# Editing a minibinder against a DUF2087 domain-containing protein

The surface this binder covers on its target, a DUF2087 domain-containing protein from Eubacteriales, is made of loops on either side of a helix. Near the N-terminus it offers methionine, isoleucine and valine side chains. The helix adds a glutamine and a tyrosine, and a stretch near the C-terminus mixes charged and nonpolar groups. The minibinder lays two helices, 63 residues in all, across this surface.

Target sequence: MEGSPRMINIIKFVNARRQVIFIPSKNRVKLPVLQYLAAKTEPERDYTEREVTALLSGWLSGPDPDVARRLLIDEGLLARTIDGARYWRRPFDENWSIH

Starting binder: SELRRLDELHSMALALHSIYEQILRRNPDLSGEIRRRIRRRIRRLEKIMDSLIDIYYEIEARQ

Computed backbone of the complex, before any changes:
């Protein structure tokens, strides 16, 4: 069907313990992997930078949690205050699911 | 194969999850009851996606 979102398989980037083992560089696969990581945060809950980084560290095996946190902010999957005191989960943007 | 079907199911769950998240983002004026119902479905999808990963690796280990 034209215009339908393409389904993207990400399981090969996740291990048996549900940790992301690799964050791809290409957006079509990168965004679903980041979406998966963001889903590990509790919705409607504020985190300090240390708390969200520790949570991400538990869901990564290999990738740097500081880099992953920055990617999540850059892609709009997490939001933060300007001073970095609070982080929270944002709803996903449909744009990457329509390609 | 069973592994391919599990990949497909996970991909479908992820796509539906993305749709529900987008509904919340695009409709900030939804009633609290409707928002809570959508959040429950999102949470269920997250659990389904995790379960599919567990099943995938259980089956893969036996092949």

All structures and binding outcomes here are computed predictions, and none has been measured.

At the start, the binder's first helix runs from target M7, I10 and I11, past Q35, to R89 and P91. Its second helix meets target V14, R18 and Y36, among others. Each design below edits the working design, meaning the best binder so far, and is compared with it. Edits always refer to binder positions.

1. The predicted effect of S18→L on affinity is beneficial. In the first helix, serine only grazes target Q35, F92 and W96, and leucine grazes just Q35. Elsewhere, binder L14 gains a backbone hydrogen bond to target Q35, while binder S11 loses its bond to the backbone of target I8. These contacts do little to explain the gain, though leucine's greater preference for helices may help. The edit joins the working design.

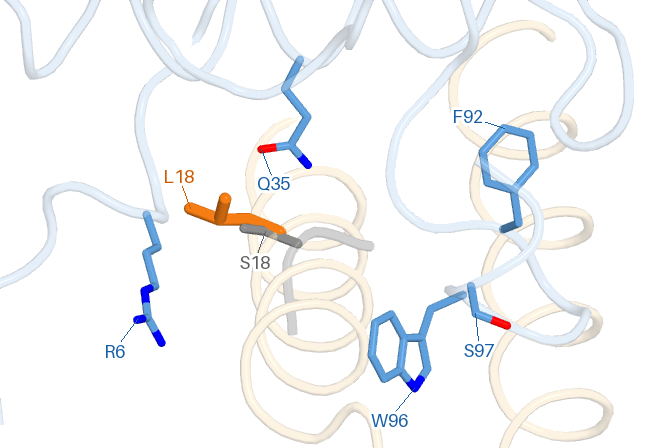
S18→L is shown with the old side chain in gray, the new one in orange, and target residues including Q35, F92 and W96 in blue. Dashes in these pictures mark polar contacts in a single prediction; the text goes by what most predictions agree on, which may be fewer bonds.

2. The D50→Y/Y57→I variant's engagement with the target likely fades sharply. Both edits fall in the second helix, where D50 forms salt bridges with target R18 and K40, and Y57 rests against target I11, N15 and A16 while hydrogen bonding to the V14 backbone. The variant has no reliable bound arrangement. Removing the charge or the aromatic ring could each be costly, but their effects cannot be separated, and neither edit is kept.

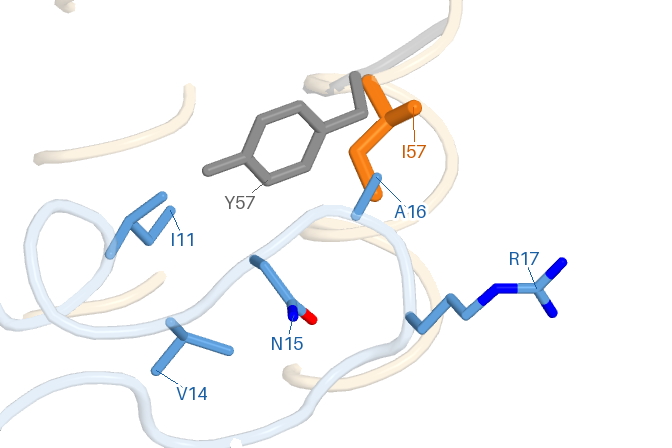
Y57→I is laid onto the earlier design's pose, beside target I11, V14, N15 and A16.

3. D7→G/D50→N leaves the binder's predicted hold on the target tighter. Glycine gives up the hydrogen bond from binder D7 to target N9. Asparagine stays against target R18 but loses the salt bridges to R18 and K40. The binder also shifts: its H10 and L14 meet target Y36, its L14 leaves target P32 and Q35, and its I19 reaches target I98. The new seating may be worth more than the lost polar bonds, though neither edit can be credited alone. Both carry forward.

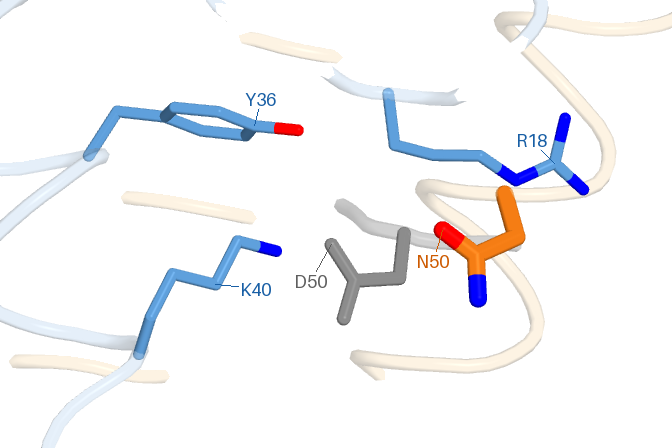
D50→N is shown with target R18, Y36 and K40.

4. When G7→D/Q22→N/N50→D is introduced, predicted binding declines. The restored aspartates recover their bonds to target N9, R18 and K40, while the shorter amide at binder position 22 loses glutamine's hydrogen bond to the backbone of target F92. The binder shifts again, regaining contact with target Q35 and A39 but losing packing against Y36 and I98. Recovering salt bridges evidently does not guarantee a better prediction. The working design stays as it is.

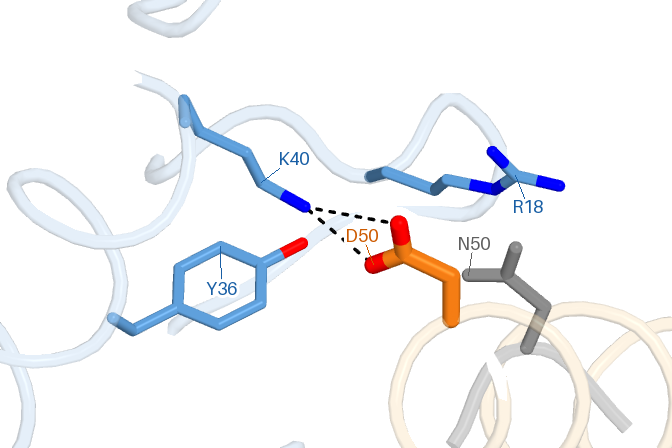
N50→D appears alongside target R18, Y36 and K40.

5. Carrying A15→V/L18→Y, the binder is predicted to be greatly impaired in binding. In the working design, A15 lies against target M7 and I98, and L18 against target Q35 and W96. Both edits add bulk to the same face of the first helix. They may fit poorly there, but the variant's placement is too uncertain to show how, and it is set aside.

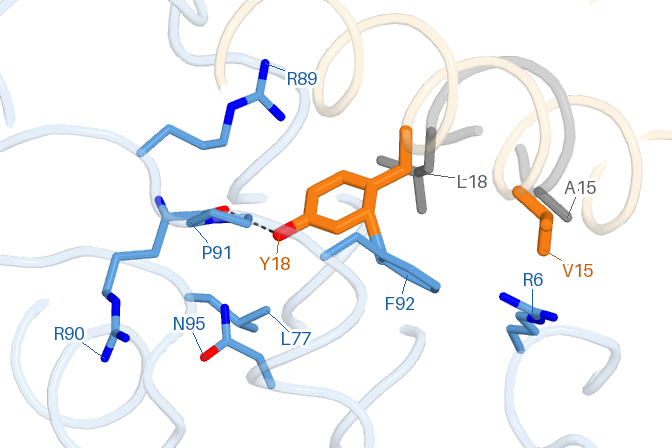
A15→V/L18→Y is shown with target residues including R89, P91 and F92.

6. The expected effect of Q22→R on affinity is strongly detrimental. Glutamine hydrogen bonds to the backbone of target F92, whereas the arginine variant yields no dependable pose. A longer, positively charged side chain may be hard to accommodate against this target loop. Glutamine stays.

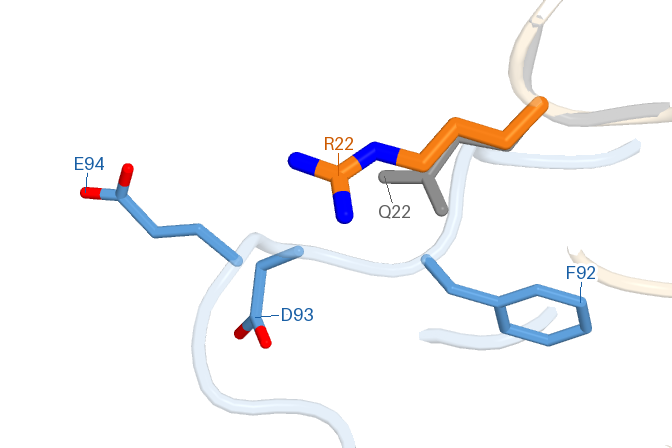
Q22→R is superimposed on the earlier design's pose, near target F92, D93 and E94.

7. With S11→P, engagement with the target likely falls a long way. Serine sits against target M7, and with proline the binder cannot be placed with confidence. Proline lacks the backbone NH that a helix uses for hydrogen bonding, so it plausibly distorts the first helix just where it meets the target. The edit is dropped.

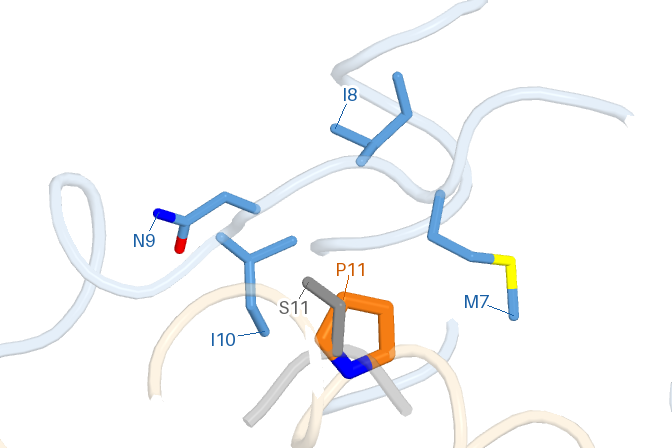
S11→P is shown beside target M7, I8, N9 and I10.

8. G7→H leaves the modelled hold on the target much looser. Glycine only brushes target N9 and I11, and no trustworthy contacts emerge for histidine. The ring might interfere with how the first helix sits beside this loop, and the working design keeps glycine.

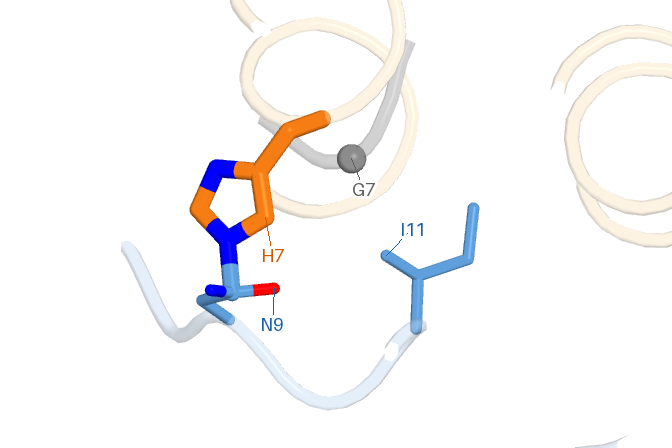
G7→H is shown with target N9 and I11.

9. When N50→V enters the working design, predicted binding declines steeply. Asparagine lies against target R18, while the valine variant has no well-defined position on the target. Valine is nonpolar, branches close to the backbone and cannot hydrogen bond through its side chain, which may make it a poor neighbor for that arginine. Asparagine is retained.

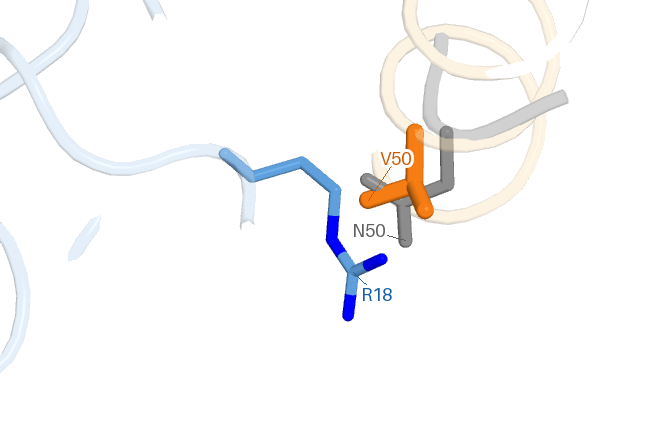
N50→V is drawn next to target R18.

10. Carrying G7→S, the binder is expected to bind far less well. Glycine's light contact with target N9 and I11 gives way to an uncertain pose. Size alone is an incomplete explanation, since the larger aspartate allows a defined pose in earlier designs, all of which also have binder D50. The seating adopted in design 3 may depend on glycine, which stays.

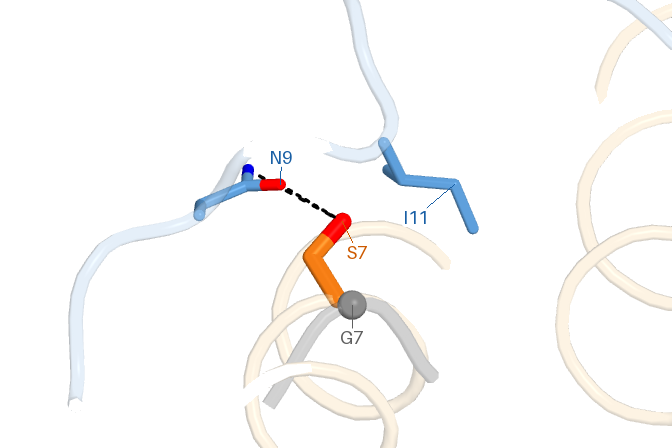
G7→S appears with target N9 and I11.

11. The computed effect of I19→Y/R25→W/I53→W on affinity is severely detrimental. Binder I19 contacts target I98, binder R25 lies on target P91 and bonds to the R89 backbone, and binder I53 meets target I11 and A16. With large aromatic rings at all three sites, no credible complex emerges. Crowding is a reasonable guess, but no single edit can be blamed, and all are discarded.

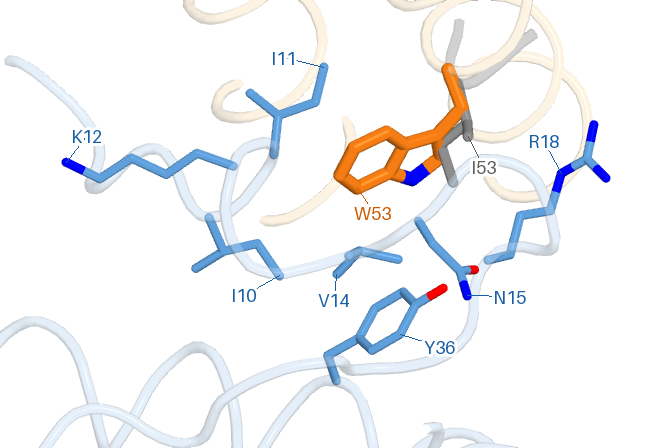
I53→W is shown among target residues including I11, V14, R18 and Y36.

12. The E21→D variant's engagement with the target likely intensifies greatly. Aspartate keeps this first-helix position's salt bridge to target R89 and now also fits against R89 and P43. Binder R26 gains a hydrogen bond to the backbone of target F92, and binder R39 a salt bridge to target E44, although contacts with target I98 and A16 are lost. An acid shorter by one carbon may let the helix settle closer while preserving the charge pair. This becomes the working design.

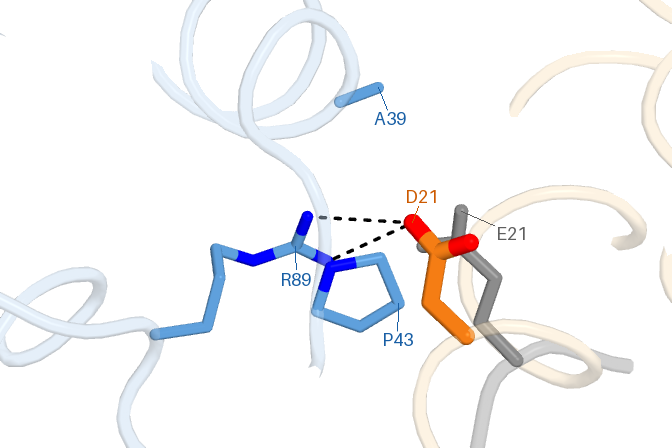
E21→D is shown with target A39, P43 and R89.

13. A15→I leaves the predicted hold on the target far looser. Alanine now only skims target M7, and isoleucine makes fuller contact with it. Farther along the helix, however, binder Q22 and R26 both lose their hydrogen bonds to the backbone of target F92. The extra bulk may improve local packing at the cost of alignment with that loop. The edit is not adopted.

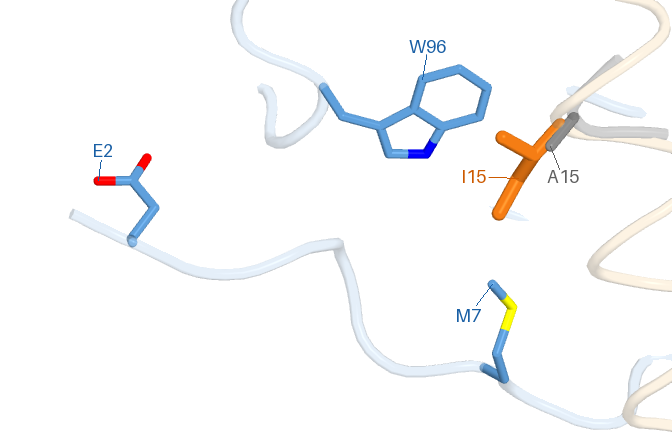
A15→I is shown with target E2, M7 and W96.

14. When A15→I/D29→N/R44→I is introduced, computed binding declines markedly. This time isoleucine 15 only skims target M7, as alanine does. Binder positions 29, in the connecting loop, and 44, in the second helix, have no lasting target contact before or after. Binder N50 gains a backbone hydrogen bond to target R18, but binder R26 again loses its bond to target F92. That echoes design 13, although the other edits may contribute. None is kept.

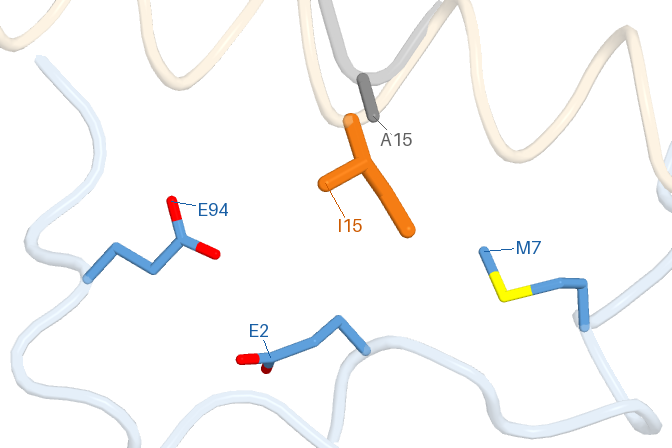
A15→I is shown with target E2, M7 and E94.

15. Carrying L6→I/A15→I/Q22→A, the binder is improved in predicted binding. Position 6 stays in slight contact with target I11, but isoleucine 15 now meets target F92. Alanine 22 gives up glutamine's hydrogen bond while remaining against target P91 and F92. Binder L18 and I19 also close around F92, and binder R25 trades its bond to the target R89 backbone for contact with W88. A smaller residue at 22 may let the phenylalanine ring nestle among nonpolar side chains, giving isoleucine 15 a role it lacks in designs 13 and 14. That is an inference, since the edits arrive together, and all three carry forward.

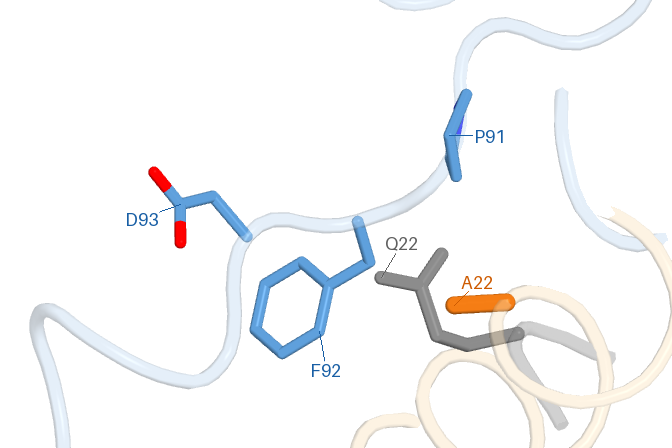
Q22→A is shown beside target P91, F92 and D93.

16. With G7→I, engagement with the target likely weakens drastically. Glycine lightly touches target I8, N9 and I11, and the isoleucine variant finds no convincing placement. As with histidine and serine, adding a side chain may upset the seating beside this loop. Glycine remains.

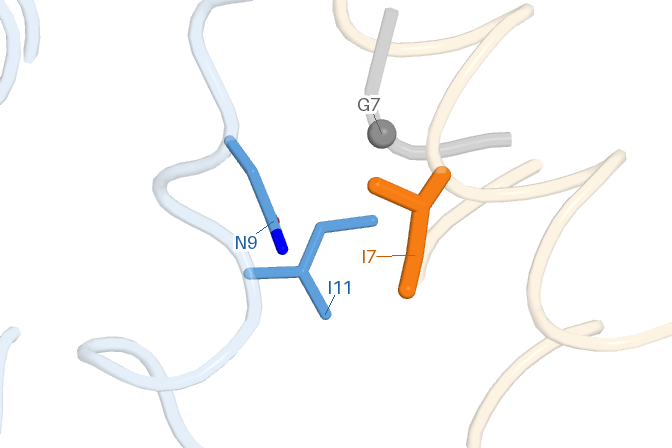
G7→I is drawn with target N9 and I11.

17. H17→S/N50→W leaves the expected hold on the target much looser. Serine loses histidine's faint contact with target A39. Tryptophan still lies against target R18 and adds a hydrogen bond to it through the binder backbone. New contacts form with target M7, R18 and R89, but binder L14 leaves target Q35, and binder L24 leaves target P43 and E44. Those losses may outweigh the gains, with either edit responsible. Both are dropped.

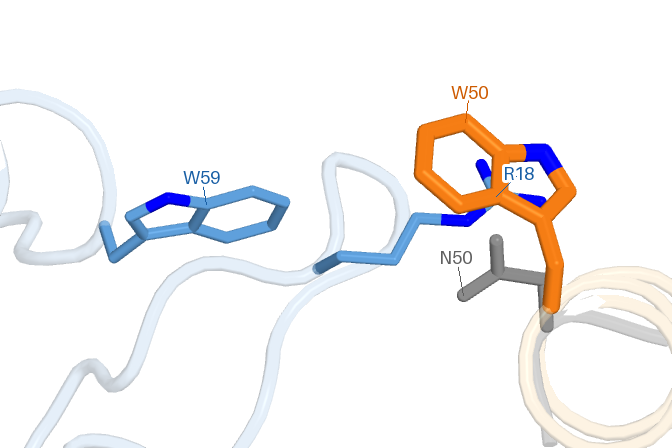
N50→W is shown with target R18 and W59.

The best binder overall is design 15, which carries L6→I/D7→G/A15→I/S18→L/E21→D/Q22→A/D50→N. It is predicted to bind far better than the starting binder, and its interface is modelled with confidence.

Final binder: SELRRIGELHSMALILHLIYDAILRRNPDLSGEIRRRIRRRIRRLEKIMNSLIDIYYEIEARQ

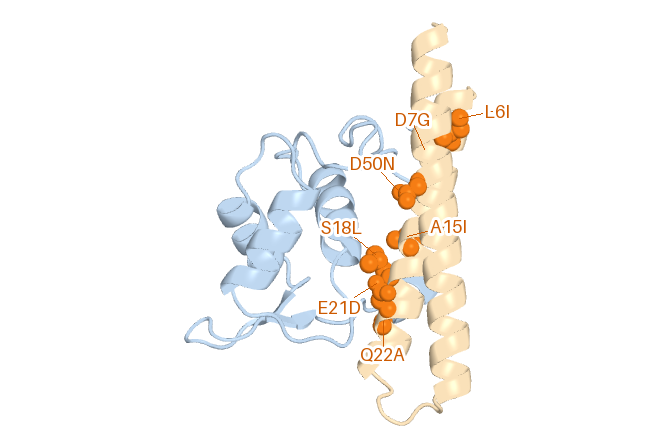
The whole final complex is shown with the target in pale blue, the binder in pale orange, and side chains that differ from the start as orange spheres.

Against this target, the predictions favor a nonpolar cradle for target F92, built from binder I15, L18, I19 and a small A22. Beside it, they favor a short acid at binder position 21 to pair with target R89. Binder R25 and R26 hold the target stretch from W88 to F92, while binder R35 and R39 pair with target E44. Toward the other end, binder H10, L14 and M49 cover target Y36, and binder I53, Y56 and Y57 supply nonpolar and aromatic contacts along the target loop from I11 to A16. Target R18 is best served by polar neighbors, binder N50 and D54, with N50 accompanied by glycine at position 7.

The predictions disfavor histidine, serine or isoleucine at binder position 7, proline at 11, arginine at 22 and valine at 50. Every combination that introduces a tyrosine or tryptophan also fares badly, though none isolates the ring as the cause. Isoleucine at 15 is favored only together with the edits at 6 and 22, so added bulk is best judged by how the whole helix sits on the target.